The target is ComFB, a bacterial late competence development protein. Its site is largely helical, with an aromatic patch edged by acidic side chains and a second, partly hydrophobic stretch alongside.

Target sequence: MKLDDDIHNYYEHLVLQRVTELGLDNTKSPDYLADLCCLALNQVPPRYIRYEVDMAFYLPQSERNQMEMNVTYAIDNAMKYLDDTDKTSVSEKAE

Starting minibinder, 91 residues: NNSLSEAEDRKAFRFLASLEKKLKREFREARRAAGLGGEDEDEEEDEFAEFFKRILLEKMMPKYREVIEKYLKLLNKRMKLRRLLRAIRNQ

Structure prediction before any mutation:
């Protein structure tokens, strides 16, 4: 059974949403993004749901803020790790 | 008036979610039976999304307009993110 058909980890949505907000889908390779998503998802407690609409329209704001903060920290940490270990940057990382 | 209570809104959203899942399953089965299964997942999901949006807009009652419009915006966002996820997977 595929979990994304009936049961979803809402953090997958939040991570991808943050990736697009930061424009990383336009500036990073697919390999980078795959590693980033894995690293970020392993830093957050999973939130399994059946109905996306429950989260989109009925999640209390304080809980939404906490989840979004969790994602922001997780992505920042993952980017620091990946940028330190594998990315070759020529002119853009002068200094 | 032509508005829904919060409890009615929530029921309508869950109905739309269940309807989408049911119709998507039937859509996939019909494509497979016609020999179209196993093709580009992005194209299949785009075709289904257009089909589903058309059904909702054709059945739109004033009472449900706001719920349907919100659901369609959520669907569009989900489709964009799923396309990104598949691009990541297909590297």
């Amino acid at each position: 059974m595929k979990l994304d058909d009936d049961i979803h980890n809402y953090y997958e949505h939040l991570v991808l949403q943050r990736v697009t907000e930061l424009g990383l889908d336009n500036t990073k390779s697919p390999d980078y993004l795959a590693d980033l998503c894995c690293l970020a998802l392993n830093q957050v407690p999973p939130r399994y749901i059946r109905y996306e609409v429950d989260m989109a329209f009925y999640l209390p704001q304080s809980e939404r803020n906490q989840m979004e903060m969790n994602v922001t920290y997780a992505i920042d940490n993952a980017m620091k790790y990946l940028d330190d270990t594998d990315k070759t940057s020529v002119s853009e990382k002068a200094e | 008036n032509n508005s829904l209570s919060e409890a009615e809104d929530r029921k309508a959203f869950r109905f739309l979610a269940s309807l989408e899942k049911k119709l998507k399953r039937e859509f996939r089965e019909a494509r497979r039976a016609a020999g179209l299964g196993g093709e580009d997942e992005d194209e299949e999901e785009d075709e289904f999304a257009e089909f589903f949006k058309r059904i909702l807009l054709e059945k739109m009652m004033p009472k449900y307009r706001e719920v349907i419009e919100k659901y369609l915006k959520l669907l569009n966002k989900r489709m964009k993110l799923r396309r990104l996820l598949r691009a990541i997977r297909n590297q």

The binder's helix 1 lies against target Y51, V53, D54, F57 and Y58. Its helix 3 shares that patch, then runs past target H13 and L16 to P30, L33 and A34. Structures and effects on binding are all computed, not measured, and reflect how a structure prediction model judges the interface. Each step mutates the binder, starting from the best design so far.

## Step 1: R78M, A87R

In helix 3, R78 forms a salt bridge with target E52, and A87 grazes target P30. Computed binding goes up, and both mutations are carried forward. M78 rests against E52, while R87 brushes target D25 and P30. The salt bridge seems dispensable, though these contacts don't explain the gain.

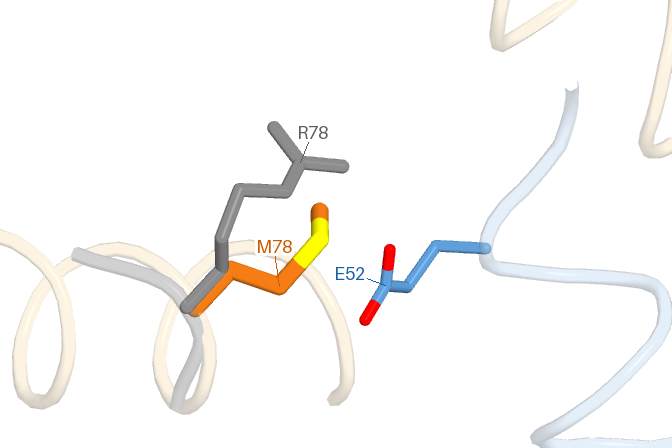
R78M beside target E52, with the old side chain gray, the new one orange and the target blue. Here and below, any dashes link polar atoms that lie close in one sampled model; the discussion ignores those that don't recur across predictions.

## Step 2: R10D, L81K, L85Y

R10, in helix 1, pairs with target D54 and meets Y58 through packing and a backbone hydrogen bond. In helix 3, L81 covers target H13, L16 and Q17, and L85 skims L16. The variant is a far poorer predicted binder, with no reliable placement. An acid facing D54 and a charge against L16 are both plausible causes.

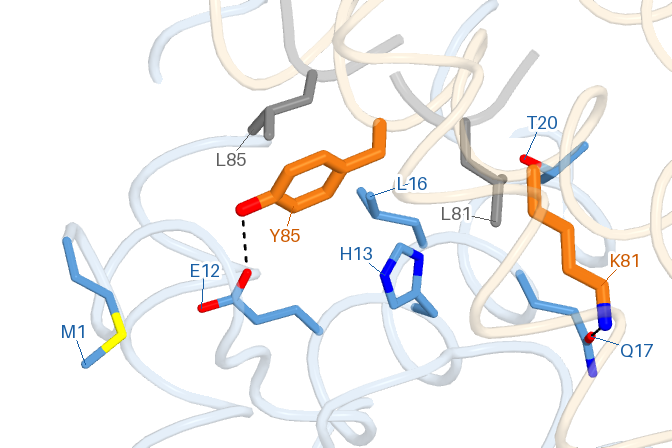
L81K and L85Y near target H13, L16, Q17 and T20.

## Step 3: K21G, L81R

K21, in helix 1, forms a salt bridge with target D6, and L81 sits on the patch around target L16. Computed binding goes down. G21 holds no contact, while R81 keeps target H13 and L16 and trades Q17 for a salt bridge with E52. That new pair may not repay the lost one, and glycine could also loosen the helix.

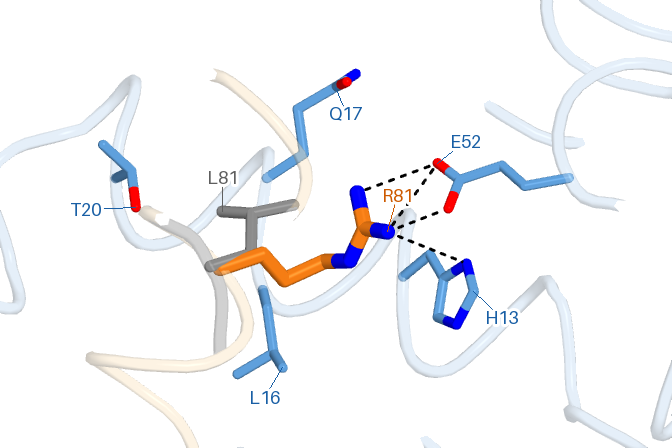
L81R among target H13, L16, Q17 and E52.

## Step 4: A17M, K70A, L85F

A17, in helix 1, lies against target Y51. In helix 3, K70 leans on target F57 and L85 just reaches L16. Computed binding falls steeply. No dependable pose emerges, so crowding by the larger side chains and lost packing on F57 are only guesses.

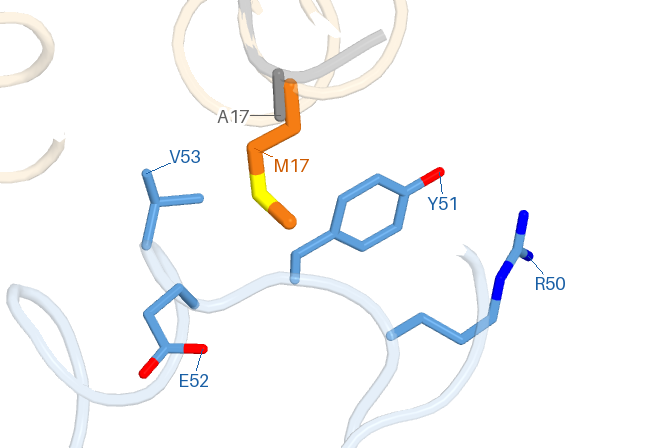
A17M laid onto the earlier design's pose, by target R50, Y51, E52 and V53.

## Step 5: R10E, Y71Q

R10 holds target D54 and Y58, while Y71, in helix 3, covers target V53. This makes a much poorer predicted binder, whose position on the target is uncertain. Glutamate probably repels D54, and glutamine would offer V53 less hydrophobic surface.

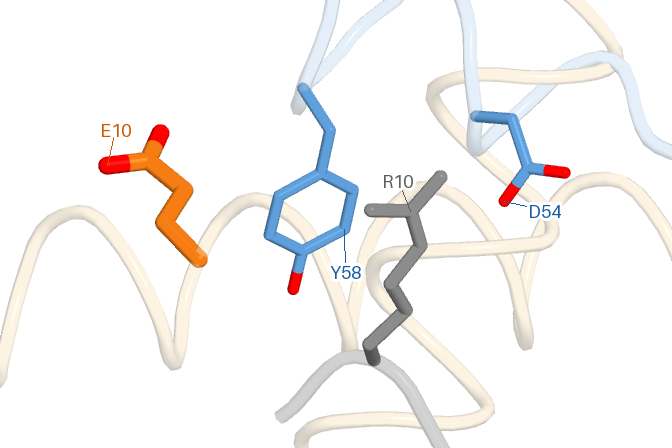
R10E superposed on the earlier design's pose, near target D54 and Y58.

## Step 6: E6L, L85A

Both residues are peripheral: E6, in helix 1, grazes target Y58, and L85 grazes target L16. Computed binding is essentially unchanged, and neither mutation is kept. L6 now lies against Y58 and A85 still skims L16, suggesting that little depends on these edges.

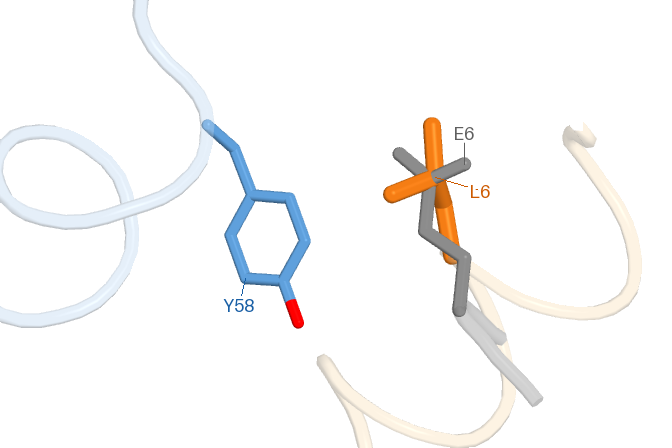
E6L next to target Y58.

## Step 7: A17E, S18D, L74F

A17 rests on target Y51, which S18 only brushes. L74, in helix 3, sits among target E52, V53, A56 and F57. The result is a better predicted binder and becomes the best design so far.

E17 lies along target Y51, E52 and V53 and hydrogen bonds to the backbone of the last two, despite the nearby negative charge of E52. D18 packs against Y51 and hydrogen bonds to it. F74 keeps the leucine's partners, while the binder's M78 leaves E52. Carboxylates are good acceptors for backbone amides, and a phenyl ring may fill the space more fully, but the contributions cannot be separated.

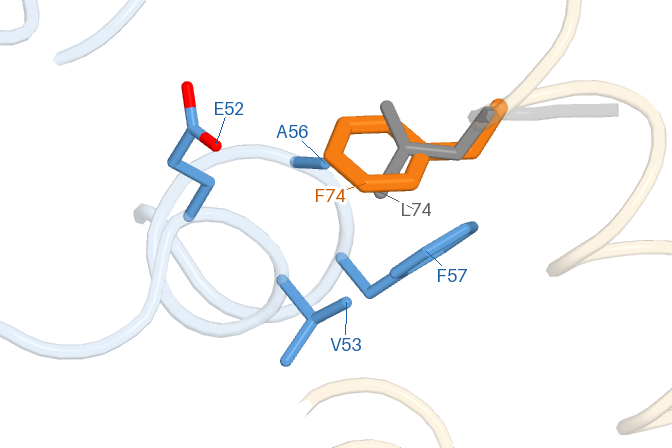
L74F among target E52, V53, A56 and F57.

## Step 8: D9E, F13L, E20N

Along helix 1, D9 skims target Y58, F13 nestles against target V53, F57 and Y58, and E20 has no lasting partner. Computed binding holds level, so the mutations are dropped. E9 hydrogen bonds to Y58, N20 stays free, and L13 keeps the phenylalanine's contacts, which suggests the ring is optional.

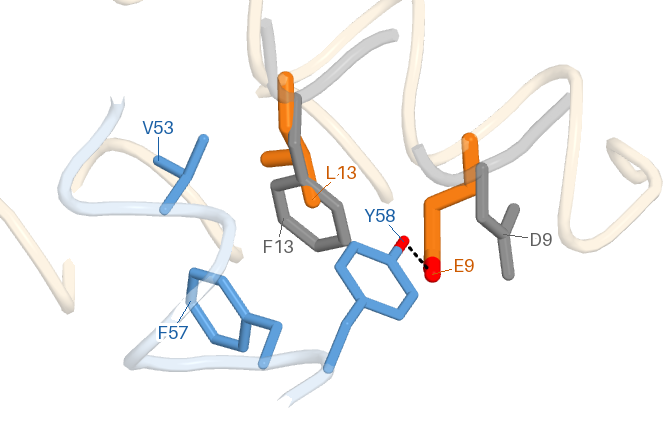
F13L and D9E with target V53, F57 and Y58.

## Step 9: R10M, L81Y, Q91W

R10 pairs with target D54, L81 covers the target's L16 patch, and the terminal Q91 touches target P30 and hydrogen bonds to D31. Computed binding drops. M10 preserves the contacts with target Y58 but not the salt bridge, Y81 keeps the leucine's neighbors, and W91 disengages. The lost polar contacts are the likeliest cost.

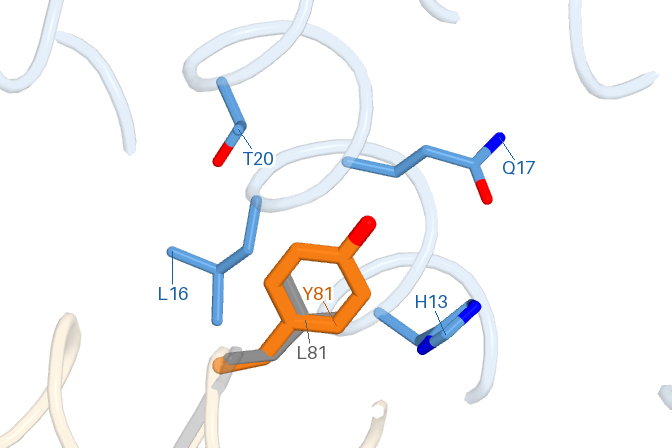
L81Y against target H13, L16, Q17 and T20.

## Step 10: E6W, R14Y, K21Y

In helix 1, E6 brushes target Y58, R14 lies on target Y51 and pairs with D54, and K21 holds target D6 and the backbone of D5. The variant is a poorer predicted binder. W6 settles on Y58, Y14 spreads over target Y51, V53 and D54 with a hydrogen bond to D54, and Y21 lets go. Added aromatic packing apparently cannot replace the charge pairs.

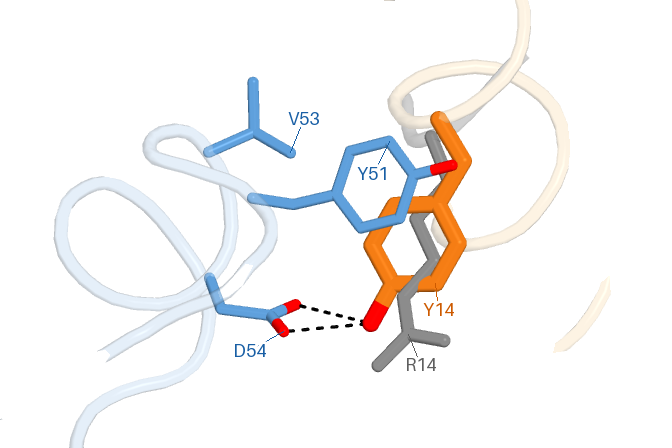
R14Y beside target Y51, V53 and D54.

## Step 11: R10V, F13N, R89D

R10 and F13 both meet target Y58, with R10 also holding D54 and F13 covering V53 and F57. R89, in helix 3, has no stable contact. Computed binding goes down sharply, and the pose is unresolved. Valine cannot pair with an acid, and asparagine probably suits the hydrophobic patch poorly.

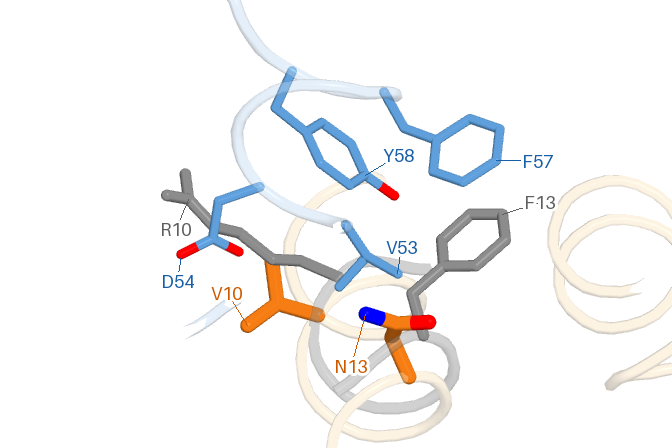
F13N and R10V laid onto the earlier design's pose, with target V53, D54, F57 and Y58.

## Step 12: R10A, E17N, F74W

R10 engages target D54 and Y58, E17 holds the backbone of target E52 and V53, and F74 sits by target A56 and F57. A far poorer predicted binder results. A10 retains only packing on Y58, N17 scarcely reaches the target, and the binder's D18 loses target Y51. W74 keeps the same partners, so the damage seems to lie in helix 1, though the bigger ring could contribute.

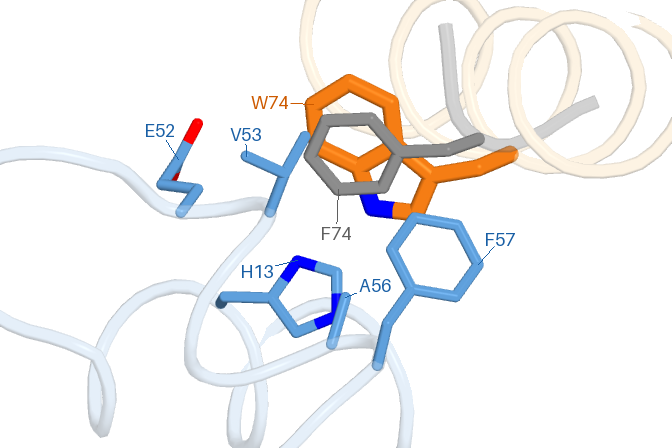
F74W among target H13, E52, V53, A56 and F57.

## Step 13: E6Q, L81D, I88V

E6 grazes target Y58, L81 covers target H13, L16 and Q17, and I88, late in helix 3, rests on target L33 and A34. Computed binding declines. Q6 and V88 keep their predecessors' contacts, while D81 hydrogen bonds to H13, stays on L16 and leaves Q17. Holding a charge against that leucine is probably costly.

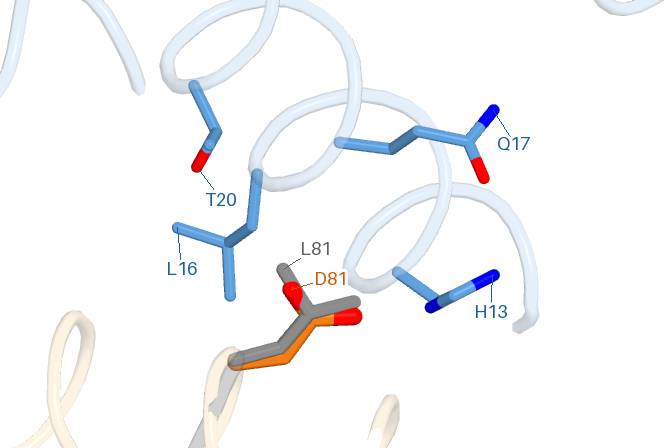
L81D near target H13, L16, Q17 and T20.

## Step 14: F13V, L84Q, R87I

F13 spans target V53, F57 and Y58. In helix 3, L84 lies on target L16 and D25, and R87 brushes D25 and P30. The loss in computed binding is large. V13 no longer reaches F57, Q84 merely skims target T20 and D25, and I87 has no lasting contact. Thinner hydrophobic packing on both helices is the likely reason.

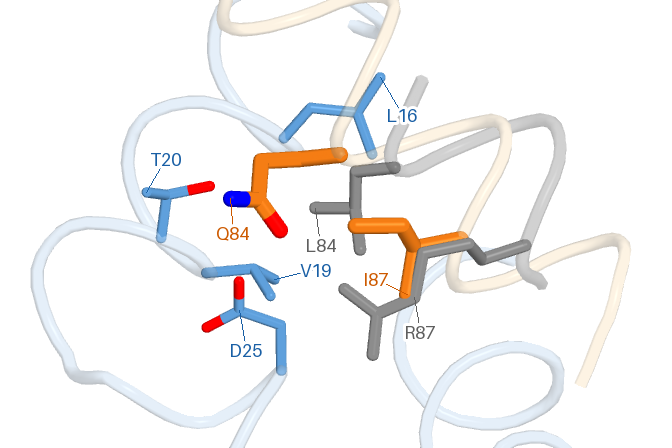
L84Q and R87I with target L16, V19, T20 and D25.

## Step 15: K70W, R87W, R89Y

K70 leans on target F57, R87 lightly meets target D25 and P30, and R89 is free. This is a much poorer predicted binder. W87 gains packing on target P30 and L33 and Y89 stays unengaged, but W70 hardly meets F57 and the binder's L81 loses target Q17. The bulky rings may disturb how helix 3 sits.

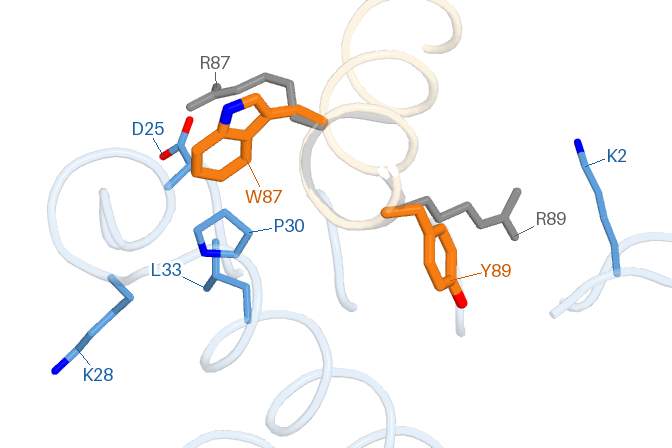
R87W and R89Y near target D25, K28, P30 and L33.

## Step 16: R10Q, F74Y, I88M

R10 pairs with target D54, F74 touches target E52, V53, A56 and F57, and I88 covers target L33 and A34. Computed binding goes down. Q10 keeps target Y58 but offers D54 only a hydrogen bond, Y74 loses E52, and M88 retains the isoleucine's partners. The missing charge or the added hydroxyl could each be responsible.

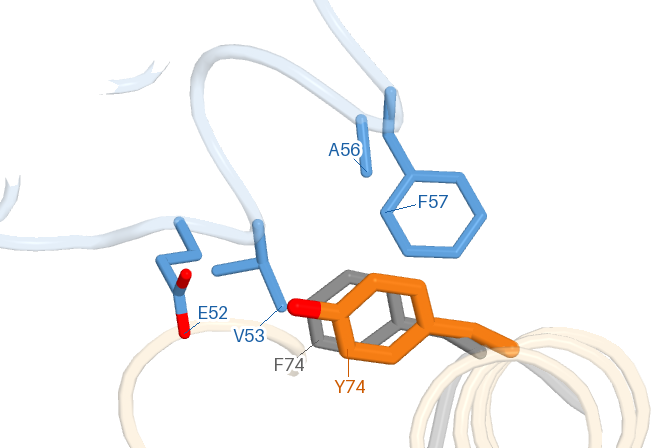
F74Y beside target E52, V53, A56 and F57.

## Step 17: R14E, D18N, Q91W

R14 and D18 both engage target Y51, with R14 also bridging to D54, and Q91 holds target P30 and D31. Computed binding falls a long way. E14 stays on Y51 but brings a negative charge close to D54, N18 keeps only its hydrogen bond, and W91 packs without bonding to D31. The charge reversal is the main suspect.

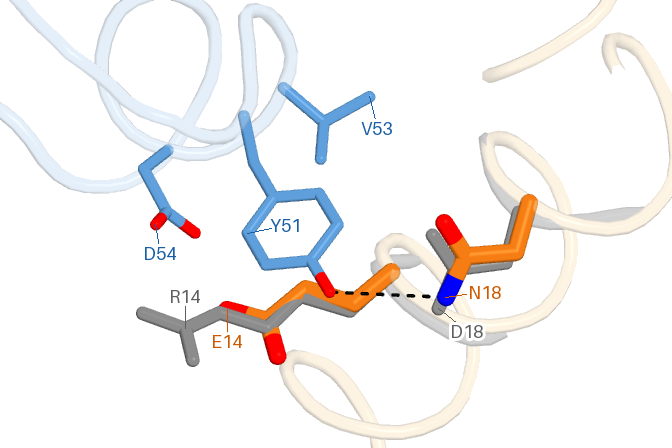
R14E and D18N with target Y51, V53 and D54.

## Step 18: R10I, E17L

R10 makes polar contacts with target D54 and Y58, as E17 does with the backbone of target E52 and V53. The pair yields a far poorer predicted binder. I10 simply rests on Y58 and L17 on target Y51, where the binder's D18 loses its packing. Hydrophobic contact seems a weak substitute for those polar bonds.

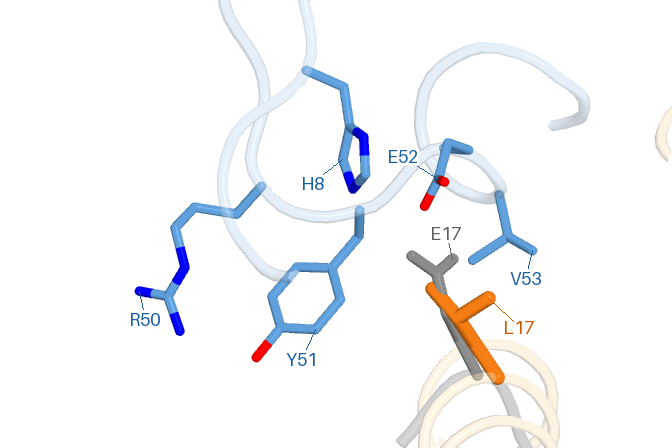
E17L by target H8, R50, Y51, E52 and V53.

## Step 19: F13L, L57R

F13 sits on target V53, F57 and Y58, while the binder's L57, in helix 2, has no regular target partner. Computed binding stays about the same, and the mutations are not kept. L13 again preserves the contacts, R57 remains unengaged, and the binder's D9 gains a hydrogen bond to Y58. Leucine appears large enough for this patch.

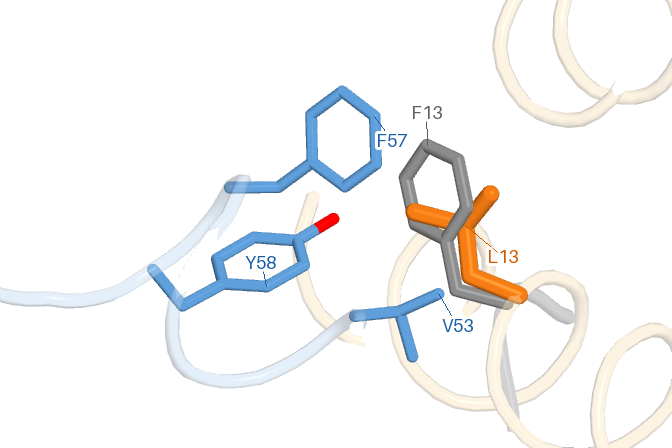
F13L against target V53, F57 and Y58.

## The best design and what ComFB wants

The best design comes from step 7. It carries A17E, S18D, L74F, R78M and A87R, and is a far better predicted binder than the start, with a confidently modelled interface.

Final sequence: NNSLSEAEDRKAFRFLEDLEKKLKREFREARRAAGLGGEDEDEEEDEFAEFFKRILLEKMMPKYREVIEKYLKFLNKMMKLRRLLRRIRNQ

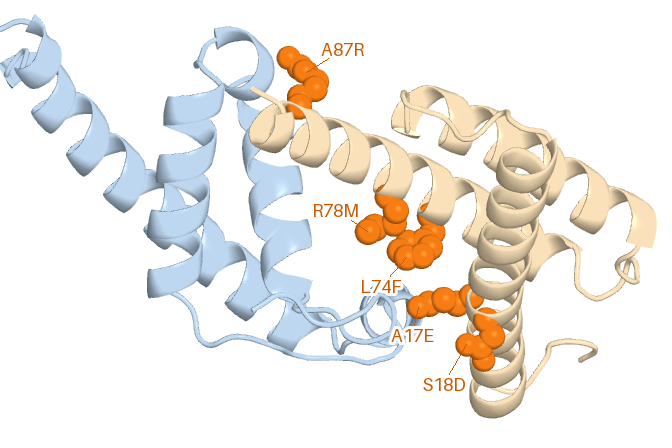
The final complex, with the target pale blue, the binder pale orange and side chains that differ from the start as orange spheres.

Because the mutations come in groups, preferences at single positions are inferences. On helix 1, the predictions favor arginines at 10 and 14 facing target D54, and lysine at 21 facing target D6. Every variant that replaces one of these loses computed binding. They also favor glutamate at 17 for the backbone of target E52 and V53, aspartate at 18 for target Y51, and phenylalanine or leucine at 13 to span target V53, F57 and Y58.

On helix 3 they mostly favor packing: K70, Y71 and F74 around target V53 and F57, leucines at 81 and 84 over target L16, and isoleucine at 88 on target L33 and A34. Just beyond, Q91 adds a hydrogen bond to target D31.

The predictions argue against acids facing target D54, small or polar residues at binder position 13, charged or polar replacements for the leucines over target L16, and large aromatics added around the rim at the expense of existing contacts.